The target is a DNA-binding MarR family transcriptional regulator from Microbacteriaceae.

Target sequence: MDTVGSLPAAAAPPDGAPAGAPPVRDATQLLRQLLEVSDLFEERLRGHLTVNQTDLDAMGHLLASGPLGPSDLARRLHISTASATTLVDRLVGLGHVTREPHPTDRRGVLVVPTASSRERAMAMLAPMIADVDAVLDDFTPGEQQTITEYLSRVVGVYRSHVTGAAPDPAGARR

Starting minibinder sequence: GNEEKLQKLIKKFAKSEEDAWYFRFMFLYMTYFVHRFPKSDEDRKKGYKDMGNNLDYIYEKAKKQ

The two are predicted to dock like this:
Amino acid sequence: MDTVGSLPAAAAPPDGAPAGAPPVRDATQLLRQLLEVSDLFEERLRGHLTVNQTDLDAMGHLLASGPLGPSDLARRLHISTASATTLVDRLVGLGHVTREPHPTDRRGVLVVPTASSRERAMAMLAPMIADVDAVLDDFTPGEQQTITEYLSRVVGVYRSHVTGAAPDPAGARR
Amino acid sequence: GNEEKLQKLIKKFAKSEEDAWYFRFMFLYMTYFVHRFPKSDEDRKKGYKDMGNNLDYIYEKAKKQ
């Protein structure tokens, strides 16, 4: 019994783990897969809207924050005002935005998402979100609460590694 | 916060379940893009604040019409 120096045969490799990856629980592996698939879904969203990444970012700022002036948009995108003008011209041509007079500053212009653009994005996003949410129907209210707590704490952990702050479970709620 | 602002919009302006679903999808859509852009915790907090202001703007605009 002196040949137990060949220890790899005595330990089963982790199921589903790539070679060389640390052993992690299935839920942690699946979270990683979710992030990877989410990137692929976003690529499809850009294709559906006929936009590049900077265009999608601009549209996202406008949809989340409301109408923005071109200078504000340039600042949020970290691009020059000239580049923002070119981007806005492209989004106008694609039917995603309009330029409208500022309601209180006669010299100002607002970039405003069109209803058509919002509807096109929503047509893709809403079914995916509804399908994901409907998965919870197979779980009891208590199980749903546990899932919510797990995801809330994972969001908190991610934020702490992005910002360097300690996780705050109360602040992780949205 | 923003969830309370969403419920205020639904309570005031949704006349059907379809209206309520529109507001919920709009909210999730806004939230999706707020999550896309954070470069720092401060940027994320600003994104949620801007979203809250936009929800207030939508409420006040709809109330006038």

All structures and effects on binding described here are computed predictions, not laboratory measurements.

## Mutant 1

Binder Y22 rests on target M122, binder K46 sits near the like-charged target R76, and binder M51 grazes target A64. How does Y22H/K46L/M51Y compare with the start?

Result: A predicted loss, so the start remains the running best. The mutant cannot be placed reliably on the target, and no single mutation can be blamed.

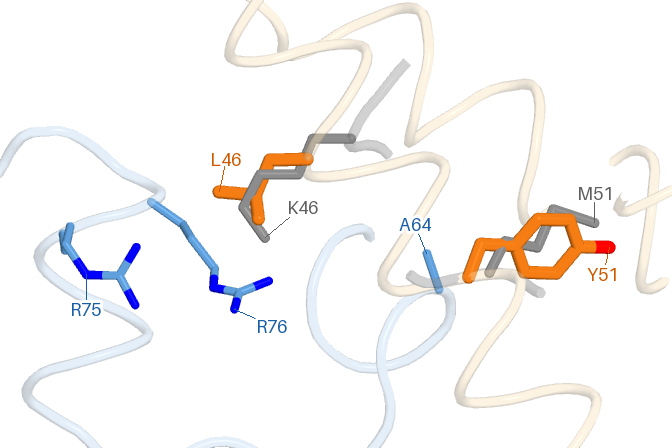
K46L and M51Y with target A64, R75 and R76, showing old side chains in gray, new ones in orange and target residues in blue. In every panel, a dashed line is a polar contact in that particular model; a bond that most other predictions lack is treated as absent in the text.

## Mutant 2

Binder F37 lies against target D57, G60 and H61. Binder R44 presses on the like-charged target R159, while binder D50 touches target S65 and forms a salt bridge with target R76. What does F37T/R44E/D50M do?

Result: Computed binding goes down, and the pose is uncertain. Any benefit from reversing the charge at 44 may be outweighed by removing a ring and a salt bridge.

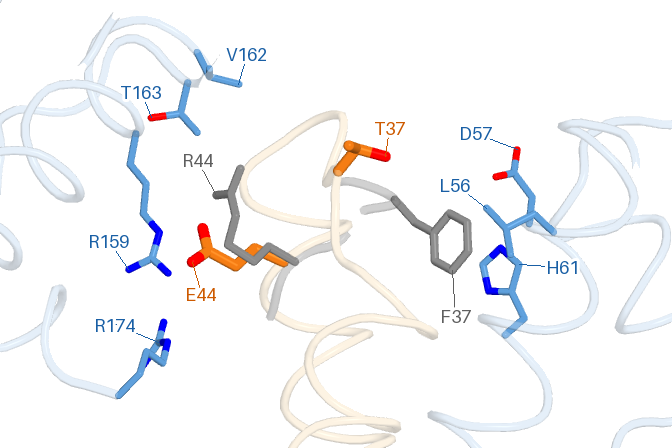
F37T and R44E overlaid on the earlier pose, with target D57, H61 and R159.

## Mutant 3

Binder Y29 contacts target L63, A121 and L125, binder R44 meets target R159, and binder Y48 has no consistent partner. What follows from Y29I/R44K/Y48A?

Result: The combination brings a predicted loss. With no dependable model of the complex, the three effects cannot be separated.

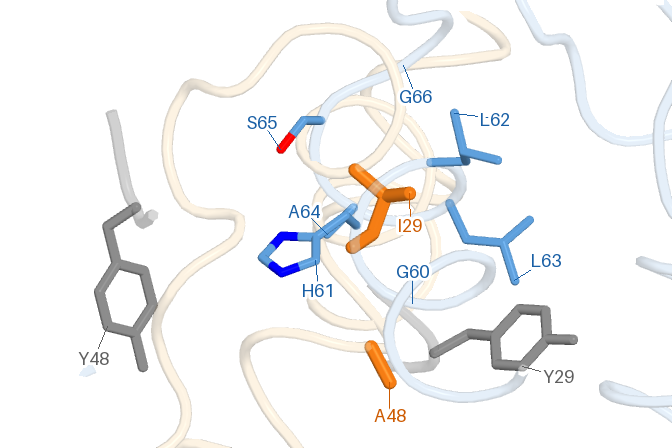
Y29I and Y48A overlaid on the earlier pose, with target G60 through G66.

## Mutant 4

F37Y adds a hydroxyl to the binder ring that covers target D57, G60 and H61. Does it matter?

Result: Computed binding is about level, and F37 stays. The tyrosine hydrogen-bonds to target D57 and still rests on D57 and H61. Contact with target G60 disappears, as does that between binder F25 and target A130, so the changes may cancel.

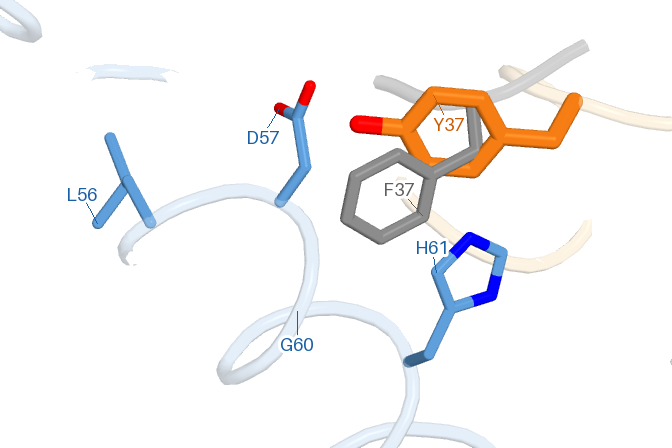
F37Y with target L56, D57, G60 and H61.

## Mutant 5

Binder S40, in a loop, only brushes target T163. How does S40L fare?

Result: Computed binding drops, with no trustworthy pose. So faint a contact does not explain this; perhaps the small, polar serine suits the loop's shape better.

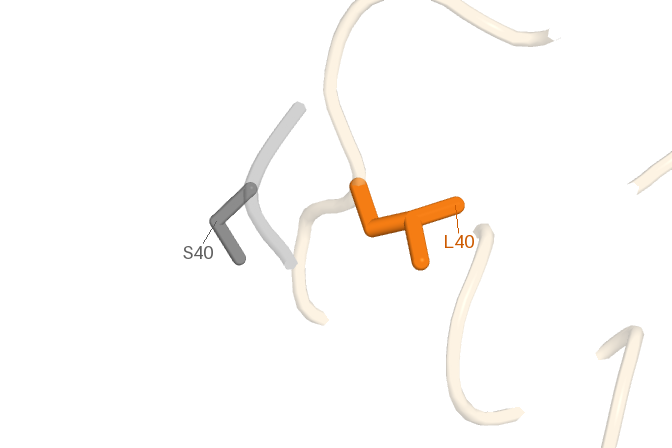
S40L overlaid on the earlier pose, with no target residue near enough to draw.

## Mutant 6

F33, on the binder's second helix, lies against target L56, G60 and L63. What happens with F33H?

Result: A predicted loss, with the binder's placement left in doubt. Histidine is smaller and more polar than phenylalanine, and probably matches this nonpolar patch less well.

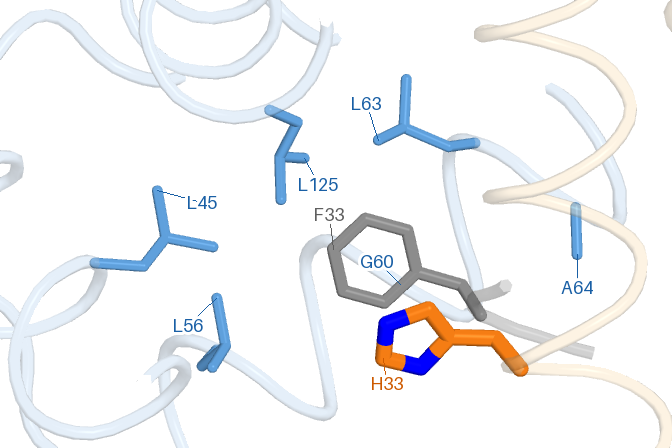
F33H with target L56, G60, L63 and L125.

## Mutant 7

K46, on the binder's third helix, holds a positive charge near target R76. What is the effect of K46Y?

Result: Computed binding goes down, and no reliable pose emerges. Both mutants that remove this lysine fare worse, suggesting that relieving the repulsion with an uncharged side chain is not enough.

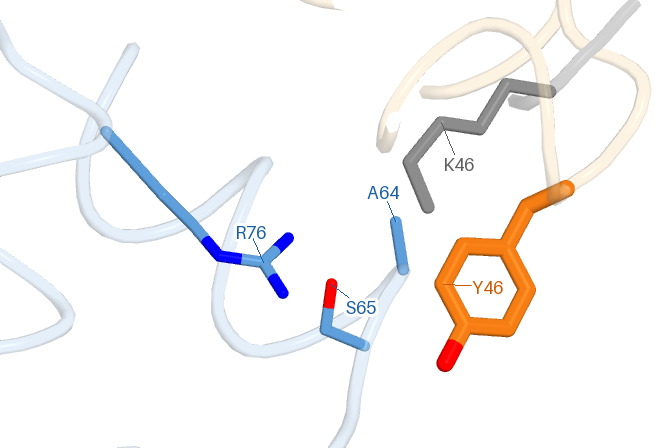
K46Y with target A64, S65 and R76.

## Mutant 8

M30, on the binder's second helix, leans on target A64. How does M30L compare with the running best?

Result: This swap gives a predicted loss and an uncertain complex. Leucine is also hydrophobic, but its branched shape may not fit where flexible methionine does.

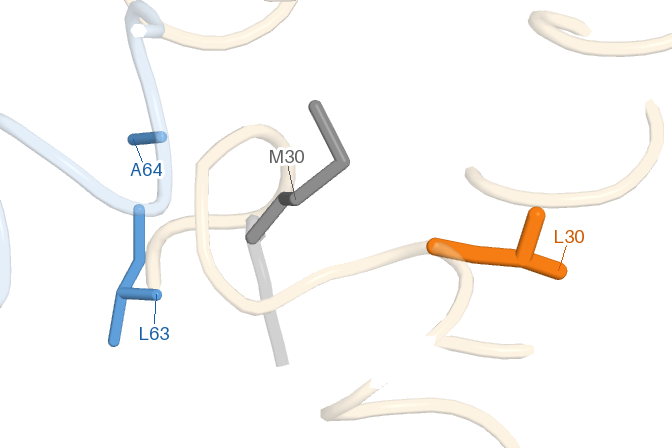
M30L overlaid on the earlier pose, with target L63 and A64.

## Mutant 9

Binder R36 lies against target E42 and forms salt bridges with it and target D57. Binder H35 and M51 skim target R159 and A64, respectively. What does H35W/R36K/M51Y do?

Result: Computed binding falls, and the new contacts cannot be read reliably. The larger rings may crowd the interface or lysine may pair less well, but this mutant isolates neither cause.

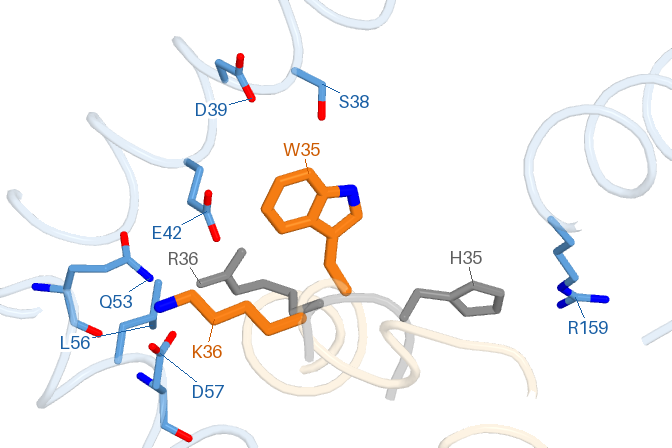
R36K and H35W overlaid on the earlier pose, with target E42, D57 and R159.

## Mutant 10

M30I puts isoleucine where the binder's methionine meets target A64. What is the outcome?

Result: A predicted loss, without a convincing pose. Both branched replacements do worse, which suggests that methionine's reach or flexibility matters beyond its hydrophobicity.

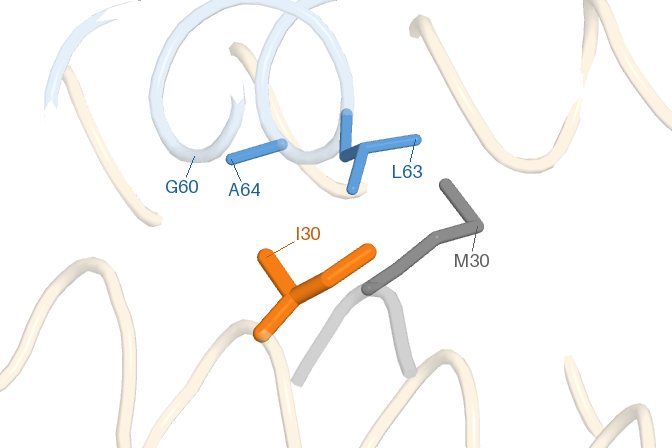
M30I with target G60, L63 and A64.

## Mutant 11

Y29, on the binder's second helix, sits against target L63, A121 and L125. How does Y29V fare?

Result: A large predicted gain makes this the running best. Valine contacts target M122, L125 and A126. Binder Y32 gains a hydrogen bond to target E42 and contact with target I129, and binder D41 forms a salt bridge with target R159. Binder F25 and R44 lose their packing against target A130 and R159, respectively.

The smaller side chain probably lets the helix settle differently. The similar isoleucine appeared in the losing mutant 3, but alongside two other mutations.

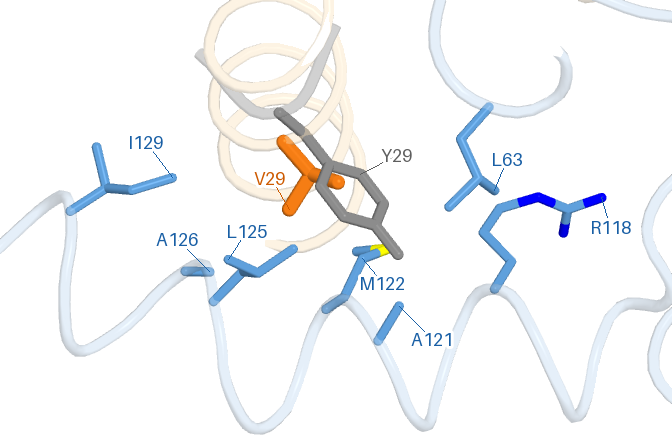
Y29V with target L63, A121, M122, L125 and A126.

## Mutant 12

Binder V29 now nestles among target M122, L125 and A126. What happens with V29W?

Result: Computed binding goes down, so V29 stays. Of those partners, tryptophan keeps only L125. Binder F25 and H35 gain contacts, but binder M26 and L28 leave target M122 and I129, and binder Y32 loses its hydrogen bond to target E42. Like tyrosine, tryptophan seems too bulky here.

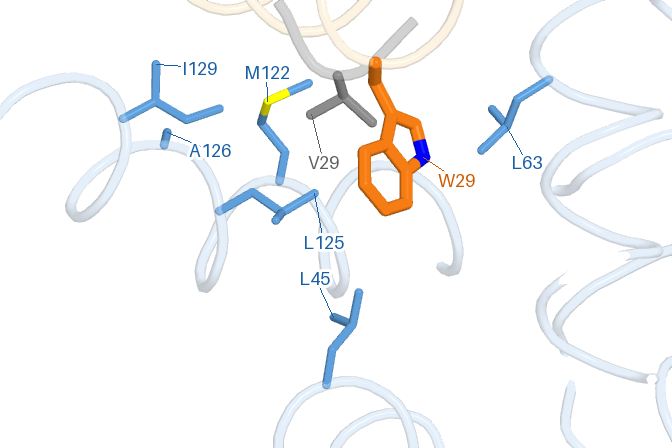
V29W with target M122, L125, A126 and I129.

## Mutant 13

F25, a turn from V29 on the same binder helix, touches target A126. What does F25D do?

Result: Computed binding goes up sharply, and F25D joins Y29V in the running best. Aspartate also touches target A126, so the contacts do not explain the gain. A small, polar side chain may simply suit this spot better than a large ring.

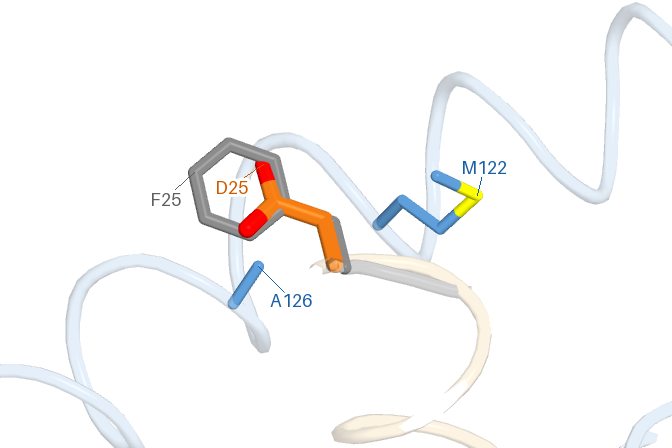
F25D with target M122 and A126.

## Mutant 14

Binder K39, in a loop, makes glancing contact with target R159 and T163. Does K39Q change anything?

Result: Predicted binding holds roughly steady, and K39 is kept. Glutamine just reaches target R159, while binder M26 picks up target R118. The charge at 39 appears to matter little.

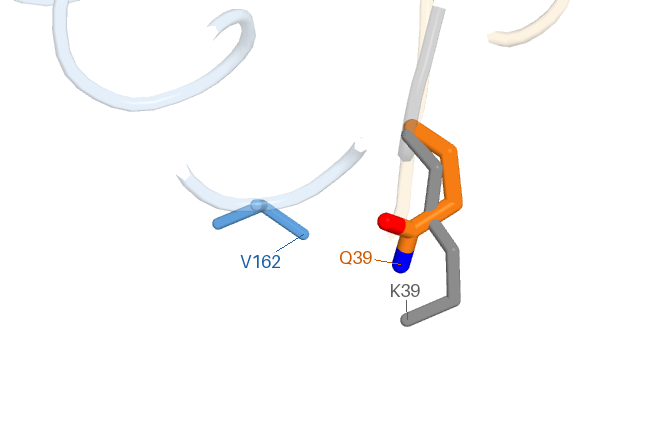
K39Q with target V162.

## Mutant 15

Binder F37 covers target D57, G60 and H61, whereas binder W21 and G47 have no lasting target contact. How does W21K/F37L/G47L compare?

Result: A predicted gain, and all three mutations enter the running best. L37 keeps the same partners, K21 has no steady one, and L47 lightly touches target H61, A64, S65 and R76. Binder K46 is no longer close to target R76, and binder V29 loses target A126. Reduced repulsion or better filling near 47 may help, but no single mutation can take the credit.

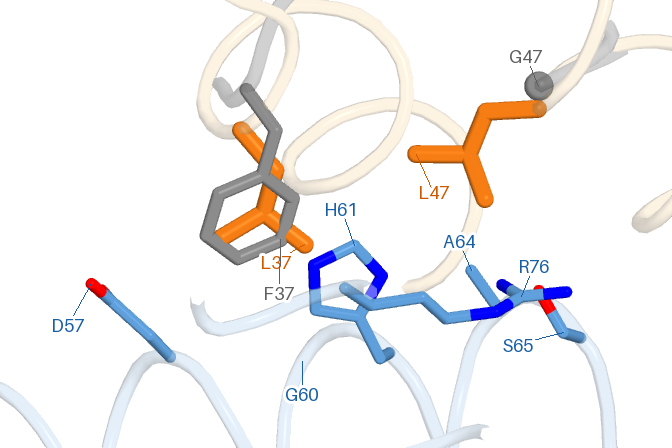
F37L and G47L with target D57, G60, H61, A64, S65 and R76.

## Mutant 16

Binder R36 rests on target E42 and pairs with the charges of both E42 and D57. What is the effect of R36K alone?

Result: Computed binding is essentially unchanged, and R36 stays. Lysine keeps the packing and salt bridge with target E42 but loses the bridge to D57, which therefore seems dispensable in this background.

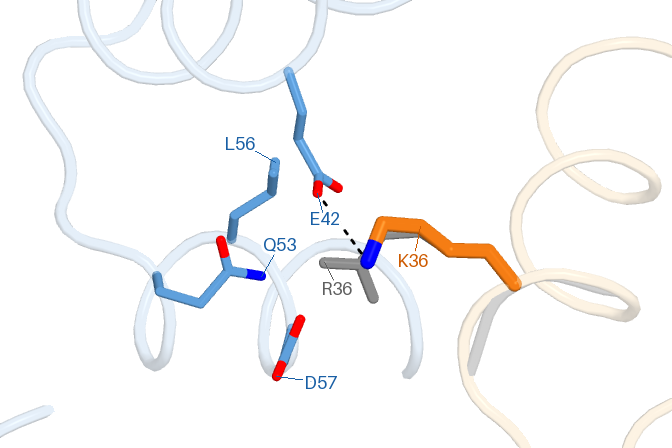
R36K with target E42, Q53, L56 and D57.

## What the target wants

The best design overall carries W21K/F25D/Y29V/F37L/G47L, a large predicted gain over the start.

Final sequence: GNEEKLQKLIKKFAKSEEDAKYFRDMFLVMTYFVHRLPKSDEDRKKLYKDMGNNLDYIYEKAKKQ

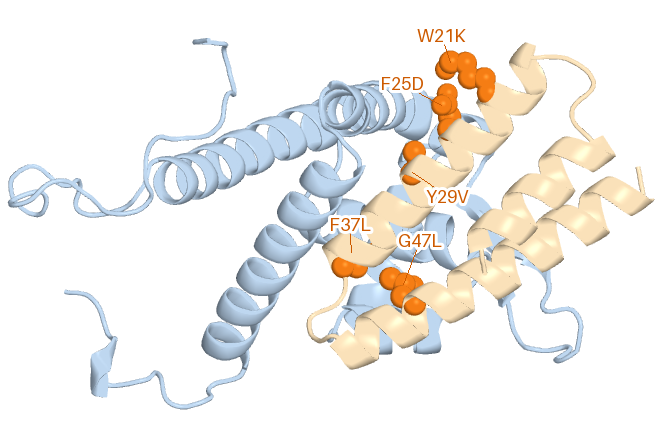
The final complex, with the target pale blue, the binder pale orange and side chains that differ from the start as orange spheres.

The predictions favor a binder whose second helix lays nonpolar side chains across the target's helices. Binder Y22, M26, L28, V29 and Y32 cover target M122, L125 and I129, while binder M30, F33 and L37 cover the stretch from target L56 to A64. The largest predicted gains come from replacing rings with smaller side chains: valine at 29 and aspartate at 25. Methionine is preferred at 30 and phenylalanine at 33. Position 37 accepts phenylalanine or tyrosine, and also leucine when it comes with K21 and L47.

Polar contacts surround this core in the model. Binder Y32 and a positive side chain at 36, either arginine or lysine, engage target E42. Binder D41 and D50 pair with target R159 and R76, binder Y22 hydrogen-bonds to target R118, and binder N54 to the backbone of target L63 and A64. Of these binder positions, only 36 is tested alone.

The predictions argue against large aromatics at binder position 29, phenylalanine at 25, leucine or isoleucine at 30, histidine at 33, leucine at 40 and tyrosine at 46. Overall, they favor side chains that fit the local shape over added bulk or hydrophobicity alone.